Mutating a nanobody against a bacterial DUF192 domain-containing protein

Target, a bacterial DUF192 domain-containing protein: MRRLSAFLFCFLLAGPVAAEPALRQLEVSGHVLNVEVAHTQPARARGLMFRQSLPENSGMLFVFPQAGPHSMWMMNTDIPLSVAFLDERGVVLNIAGMMPRTATAHRSAGSAKYALEMNIGWFTARNIKAGTKVTGLDKVPAAE

Starting nanobody, numbered sequentially along the chain: EVQLVESGGGLVQAGGSLRLSCVASGIIISGNTMAWYRQPPGNERDWVATIVKDLIVYADSVKGRFTVSRDNAKNTLYLQMNSLEPEDTATYYCWDNNNKIWGQGTLVTVSS

Co-folded model of the target and the binder:
Amino acid sequence: MRRLSAFLFCFLLAGPVAAEPALRQLEVSGHVLNVEVAHTQPARARGLMFRQSLPENSGMLFVFPQAGPHSMWMMNTDIPLSVAFLDERGVVLNIAGMMPRTATAHRSAGSAKYALEMNIGWFTARNIKAGTKVTGLDKVPAAE
Amino acid sequence: EVQLVESGGGLVQAGGSLRLSCVASGIIISGNTMAWYRQPPGNERDWVATIVKDLIVYADSVKGRFTVSRDNAKNTLYLQMNSLEPEDTATYYCWDNNNKIWGQGTLVTVSS
Repeated sequence: MRRLSAFLFCFLLAGPVAAEPALRQLEVSGHVLNVEVAHTQPARARGLMFRQSLPENSGMLFVFPQAGPHSMWMMNTDIPLSVAFLDERGVVLNIAGMMPRTATAHRSAGSAKYALEMNIGWFTARNIKAGTKVTGLDKVPAAE
Repeated sequence: EVQLVESGGGLVQAGGSLRLSCVASGIIISGNTMAWYRQPPGNERDWVATIVKDLIVYADSVKGRFTVSRDNAKNTLYLQMNSLEPEDTATYYCWDNNNKIWGQGTLVTVSS
């Protein structure tokens, strides 16, 4: 009967600092959503690339360093998405559908500070349109 | 064999209408996220519209002119195209996002 010693490296590891996504709860038209926050250049460049799915009320909030005209792309992104561009106050400027396997740039209709990506149709299903205000942005990390 | 087969393309005058069909075999498309794309001659593929459950989302360039519907009994996705313009000339493709399958495409030519 052989006794087996699993070499256990559980010692590590009583206090590692895991890098968790910066998660924030937002609200729009009475609907709650939870977003990963892309506030650094690498996080914005990566976006939702290589993700296979999002939970129904989950998404990503892009924080731009400067308010201004911005564009979003779907390079290497396999999730059908809708993007809402938001001004500095969190007011929706425009909403566009962004589908996998396209190179189309989707532009803000004005001076955007944020882009909010959700599953395709999320805004439409909730009757969220340009002029609607997203709240909860006051606690979102500033862009880097 | 799993496939999507588009039909209904052809030559039409500007202002006219066409209805495209995408018939699925080997899979059931009811409840799937399905989309229409188009590729204009010499250009990159553009998104046209997506149906997700009972909701339809359109590209701005076709909103108000194109309508997507799905007949679950016939396992068929439709694209009704009205008020066609020369800029709508393209090969139109059906896409099943759940199964990651393209159809073969159907050519639509809109003449002025």

All structures and binding outcomes here are predictions, with no measurements behind them.

The Leu55 to Asp variant is predicted to be a far weaker binder than the starting design. Leu55, in the binder's CDR2, rests against the target's Gly121 and its helical residues Thr124 and Ala125. With Asp, no reliable bound arrangement emerges. This small, uncharged patch probably cannot repay the cost of stripping water from a carboxylate.

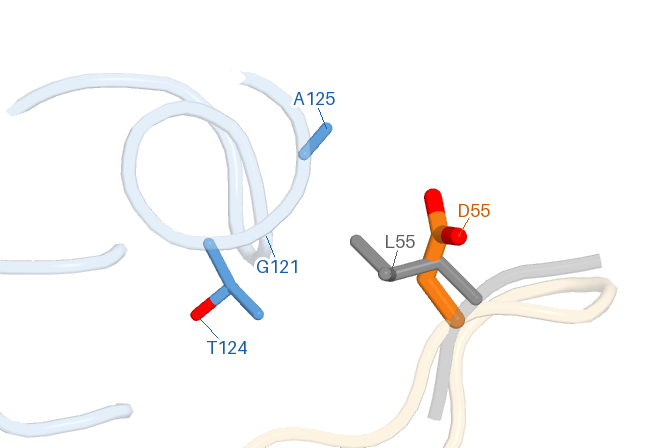
Binder Leu55 to Asp beside target Gly121, Thr124 and Ala125, with the old side chain gray, the new one orange and target residues blue. These views use one predicted model apiece and draw its polar contacts as dashes; the text counts only contacts that most of the models share.

Carrying Leu55 to Val, the binder is predicted to outperform the starting design by a wide margin. Val meets the same three target residues, so the contacts alone do not explain the gain. Its shorter, less flexible side chain may fit the patch more comfortably while staying nonpolar. This variant becomes the current lead.

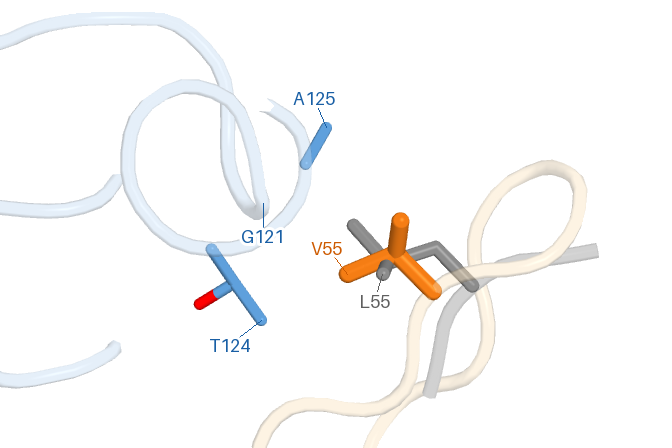
Binder Leu55 to Val beside target Gly121, Thr124 and Ala125.

The Thr33 to Ile variant looks like a better binder than the current lead in the model. In CDR1, Thr33 has no consistent contact, whereas Ile grazes the target's Pro80 and Ile120, plausibly a good match for its hydrocarbon side chain. Elsewhere, binder Arg45 gains a hydrogen bond to the backbone of target Arg101, and binder Asn97 settles against Pro80. Ile33 is carried forward.

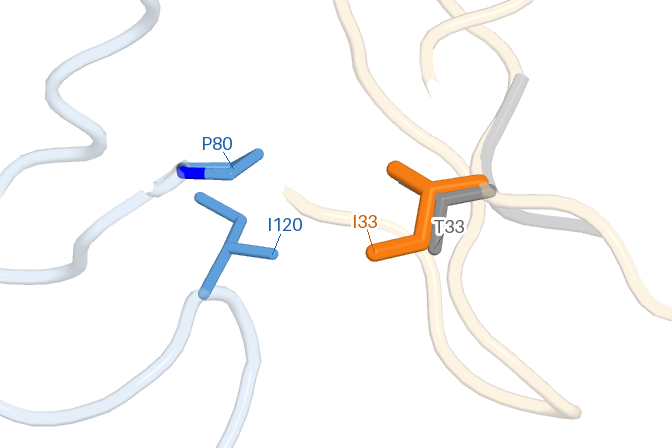
Binder Thr33 to Ile beside target Pro80 and Ile120.

With Gly31 to Lys, the binder is expected to bind about as strongly as the current lead. Neither residue at this CDR1 position keeps in touch with the target, so the added charge has no evident partner. The binder's Arg45 hydrogen bond disappears at no apparent cost. Gly31 stays.

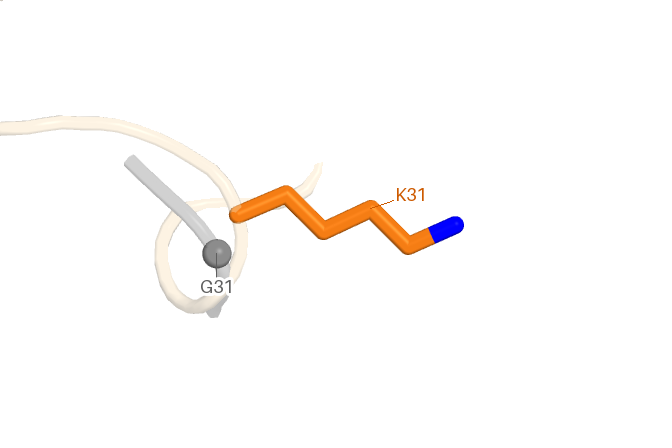
Binder Gly31 to Lys, with no target residue near enough to draw.

Val57 to Thr makes predicted binding much weaker. The binder's Val57, in CDR2, lies against target Ile120, and the Thr variant cannot be placed on the target with confidence. The two side chains have nearly the same shape, so the likely problem is a hydroxyl replacing a methyl group at a nonpolar contact.

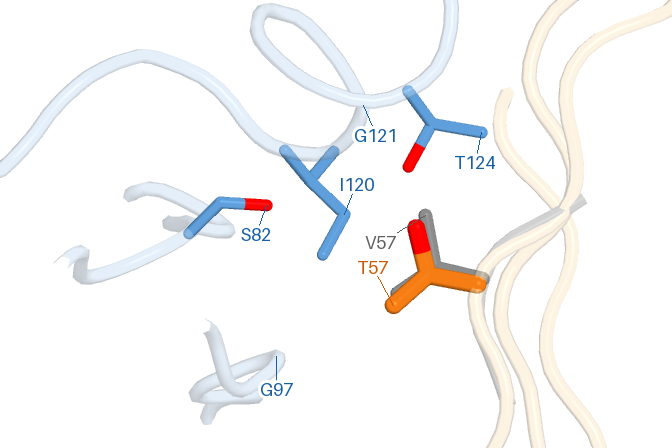
Binder Val57 to Thr, overlaid on the earlier design's pose, beside target Ser82, Gly97, Ile120, Gly121 and Thr124.

Trp95 to Glu greatly destabilizes the modelled complex. The binder's Trp95, in CDR3, only brushes target Arg101, and Glu only brushes target Met99, forming no salt bridge with the arginine. Binder Tyr37 and Arg45 lose their hydrogen bonds to the backbones of target Pro100 and Arg101, and binder Asn97 leaves Pro80. The large ring may therefore support neighboring contacts despite making little contact itself.

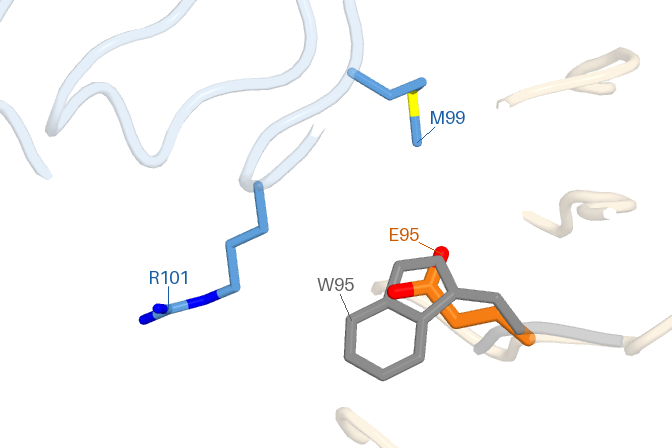
Binder Trp95 to Glu beside target Met99 and Arg101.

The Val57 to Ser variant is predicted to be a much weaker binder than the current lead. As with Thr, the model finds no dependable way to dock it. Ser is both smaller and more polar than Val, and presumably offers target Ile120 too little nonpolar surface.

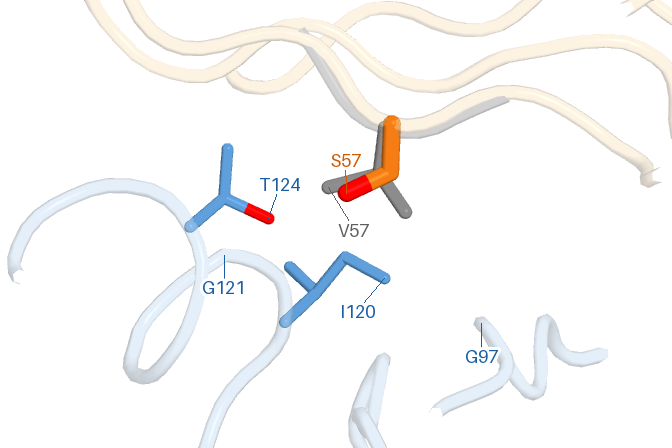
Binder Val57 to Ser, overlaid on the earlier design's pose, beside target Gly97, Ile120, Gly121 and Thr124.

Carrying Val57 to Phe, the binder falls far short of the current lead in computed binding. Its placement is again uncertain, although Phe is hydrophobic. Together, the three substitutions suggest that the space beside target Ile120 needs a side chain that is both nonpolar and compact. Val57 is kept.

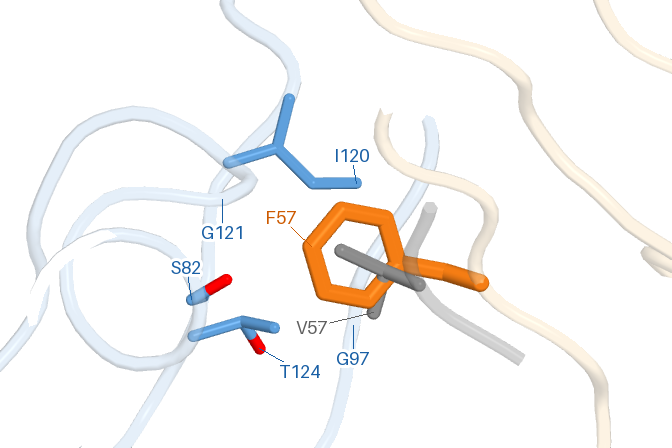
Binder Val57 to Phe beside target Ser82, Gly97, Ile120, Gly121 and Thr124.

In the model, the Val52 to Gly variant looks like a far worse binder than the current lead. Val52 is another CDR2 residue touching target Ile120, and Gly gives up that contact. Binder Thr50 also loses Ile120, and binder Val55 leaves Thr124 and Ala125, although Ile33 sits more firmly on Pro80. Removing the side chain and freeing the backbone probably unsettles the whole loop.

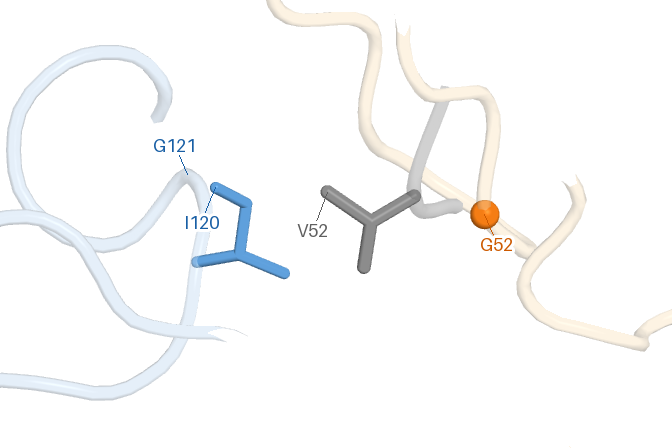
Binder Val52 to Gly beside target Ile120 and Gly121.

With Asn97 to Met, the binder is expected to bind much less strongly than the current lead. Both residues at this CDR3 position lie against target Pro80. The binder's Arg45 hydrogen bond is lost, but that also happened harmlessly in the Gly31 round, so the contacts leave the drop largely unexplained.

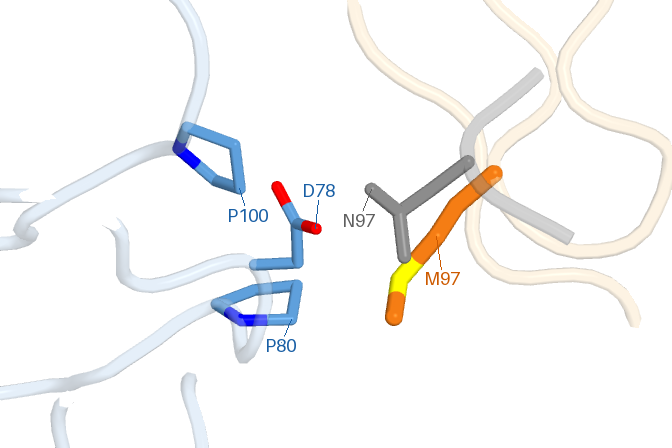
Binder Asn97 to Met beside target Asp78, Pro80 and Pro100.

Thr50 to Ile makes computed binding far weaker. The binder's Thr50, in CDR2, touches both Met99 and Ile120 of the target, and the Ile variant yields no trustworthy complex. Those nonpolar neighbors might seem to suit Ile, but the space may be too tight for it, or the Thr hydroxyl may have a structural role.

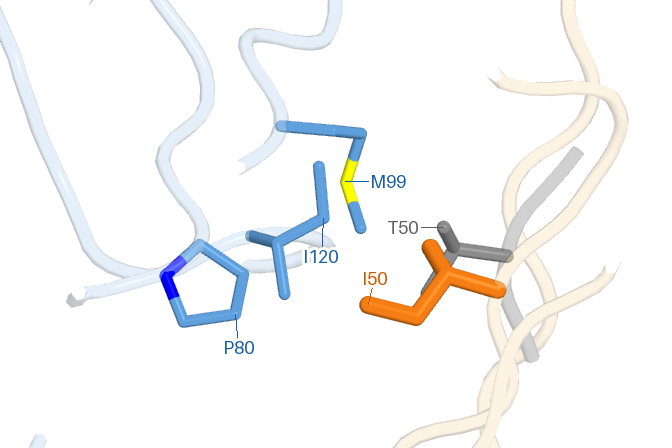
Binder Thr50 to Ile beside target Pro80, Met99 and Ile120.

Val55 to Phe strongly destabilizes the predicted complex. In the current lead, Val55 rests on target Thr124 and Ala125, and Phe touches the same pair. The ring gains no new partner, and its bulk may hold CDR2 awkwardly against the helix.

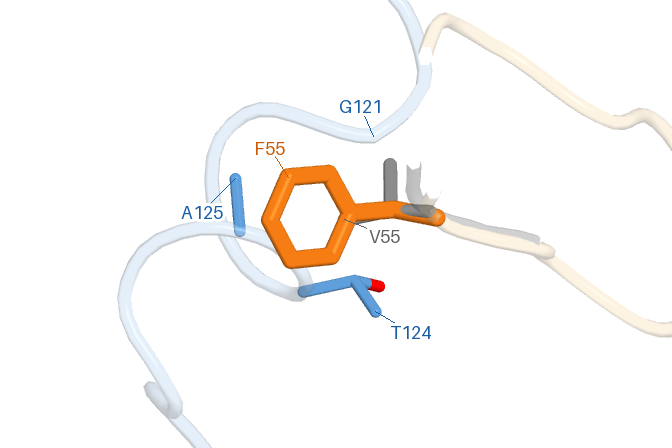
Binder Val55 to Phe beside target Gly121, Thr124 and Ala125.

The Val55 to Leu variant is predicted to be a much weaker binder than the current lead. The restored Leu reaches target Gly121 as well as Thr124 and Ala125, and binder Ile33 firms up against Pro80, so touching more residues is no guarantee of improvement. The results for Asp, Phe and Leu all fit a preference for a small nonpolar side chain, and Val55 remains.

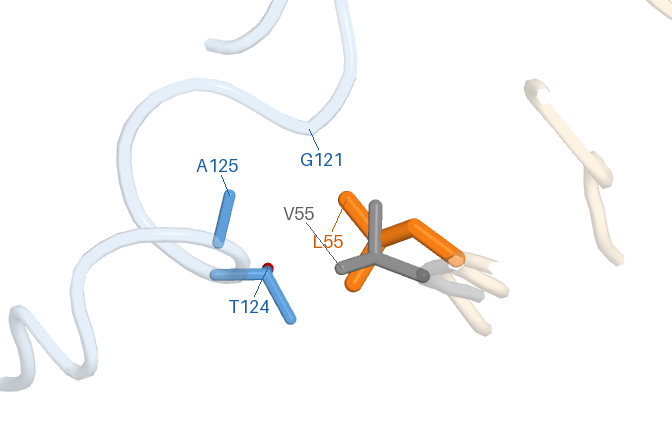
Binder Val55 to Leu beside target Gly121, Thr124 and Ala125.

Carrying Asn97 to Trp, the binder outperforms the current lead in predicted binding. Trp keeps the contact with target Pro80 and adds a hydrogen bond to the backbone of target Asp78. Binder Ile33 now sits against Pro80, and binder Trp95 against Met99 and Pro100. The indole offers a flat face for proline and a hydrogen bond donor, a combination that neither Asn nor Met has and that may explain the gain. Trp97 joins the current lead.

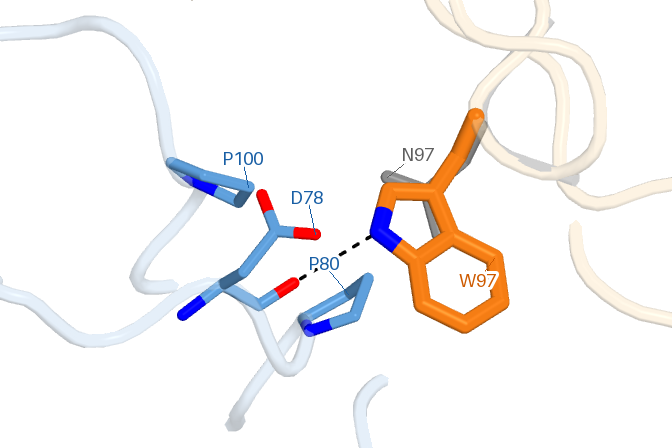
Binder Asn97 to Trp beside target Asp78, Pro80 and Pro100.

The Ser30 to Ala variant looks neither better nor worse than the current lead in computed binding. This CDR1 position makes no lasting target contact with either side chain, so the hydroxyl appears dispensable. Ser30 is left in place.

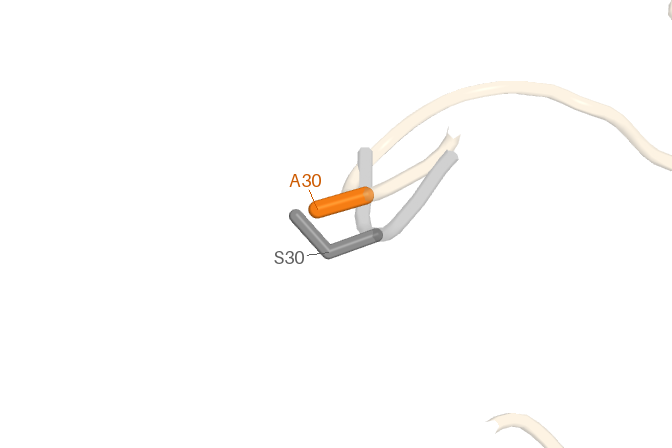
Binder Ser30 to Ala, with no target residue near enough to draw.

The best design overall combines Thr33 to Ile, Leu55 to Val and Asn97 to Trp. It is predicted to bind far better than the starting nanobody, with a confidently modelled interface.

Final sequence: EVQLVESGGGLVQAGGSLRLSCVASGIIISGNIMAWYRQPPGNERDWVATIVKDVIVYADSVKGRFTVSRDNAKNTLYLQMNSLEPEDTATYYCWDWNNKIWGQGTLVTVSS

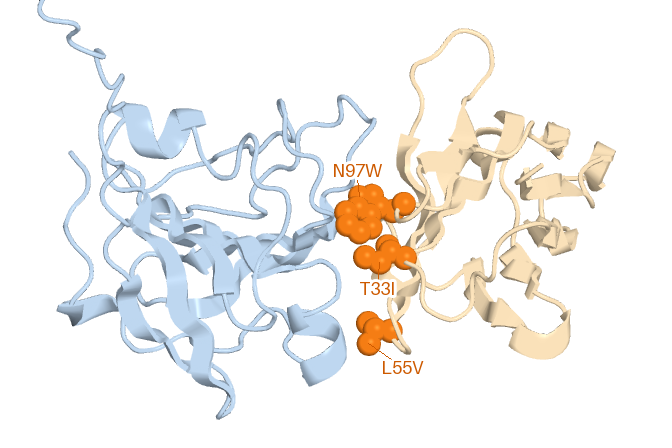
The whole final complex, with the target pale blue, the binder pale orange and the side chains that differ from the start as orange spheres.

Against this target, the predictions favor compact side chains in CDR2: Val52 and Val57 on target Ile120, Thr50 against Met99 and Ile120, and Val55 on Gly121, Thr124 and Ala125. Around target Pro80, they favor nonpolar Ile33 and aromatic Trp97, which also bonds to the Asp78 backbone. They favor keeping Trp95 along the target loop from Met99 to Arg101.

Other binder residues complete the modelled interface, though no round mutates them. Tyr37 and Arg45 hydrogen bond to that loop's backbone, Trp47 covers target Gly97 and Met99, Trp102 meets target Arg101, and Lys100 forms a salt bridge with target Asp78.

The predictions disfavor acidic residues at binder positions 55 and 95, polar ones at 57, extra bulk at 50, 55 or 57, Gly at 52 and Met at 97. The mutations tried at 30 and 31, away from the target, make little predicted difference.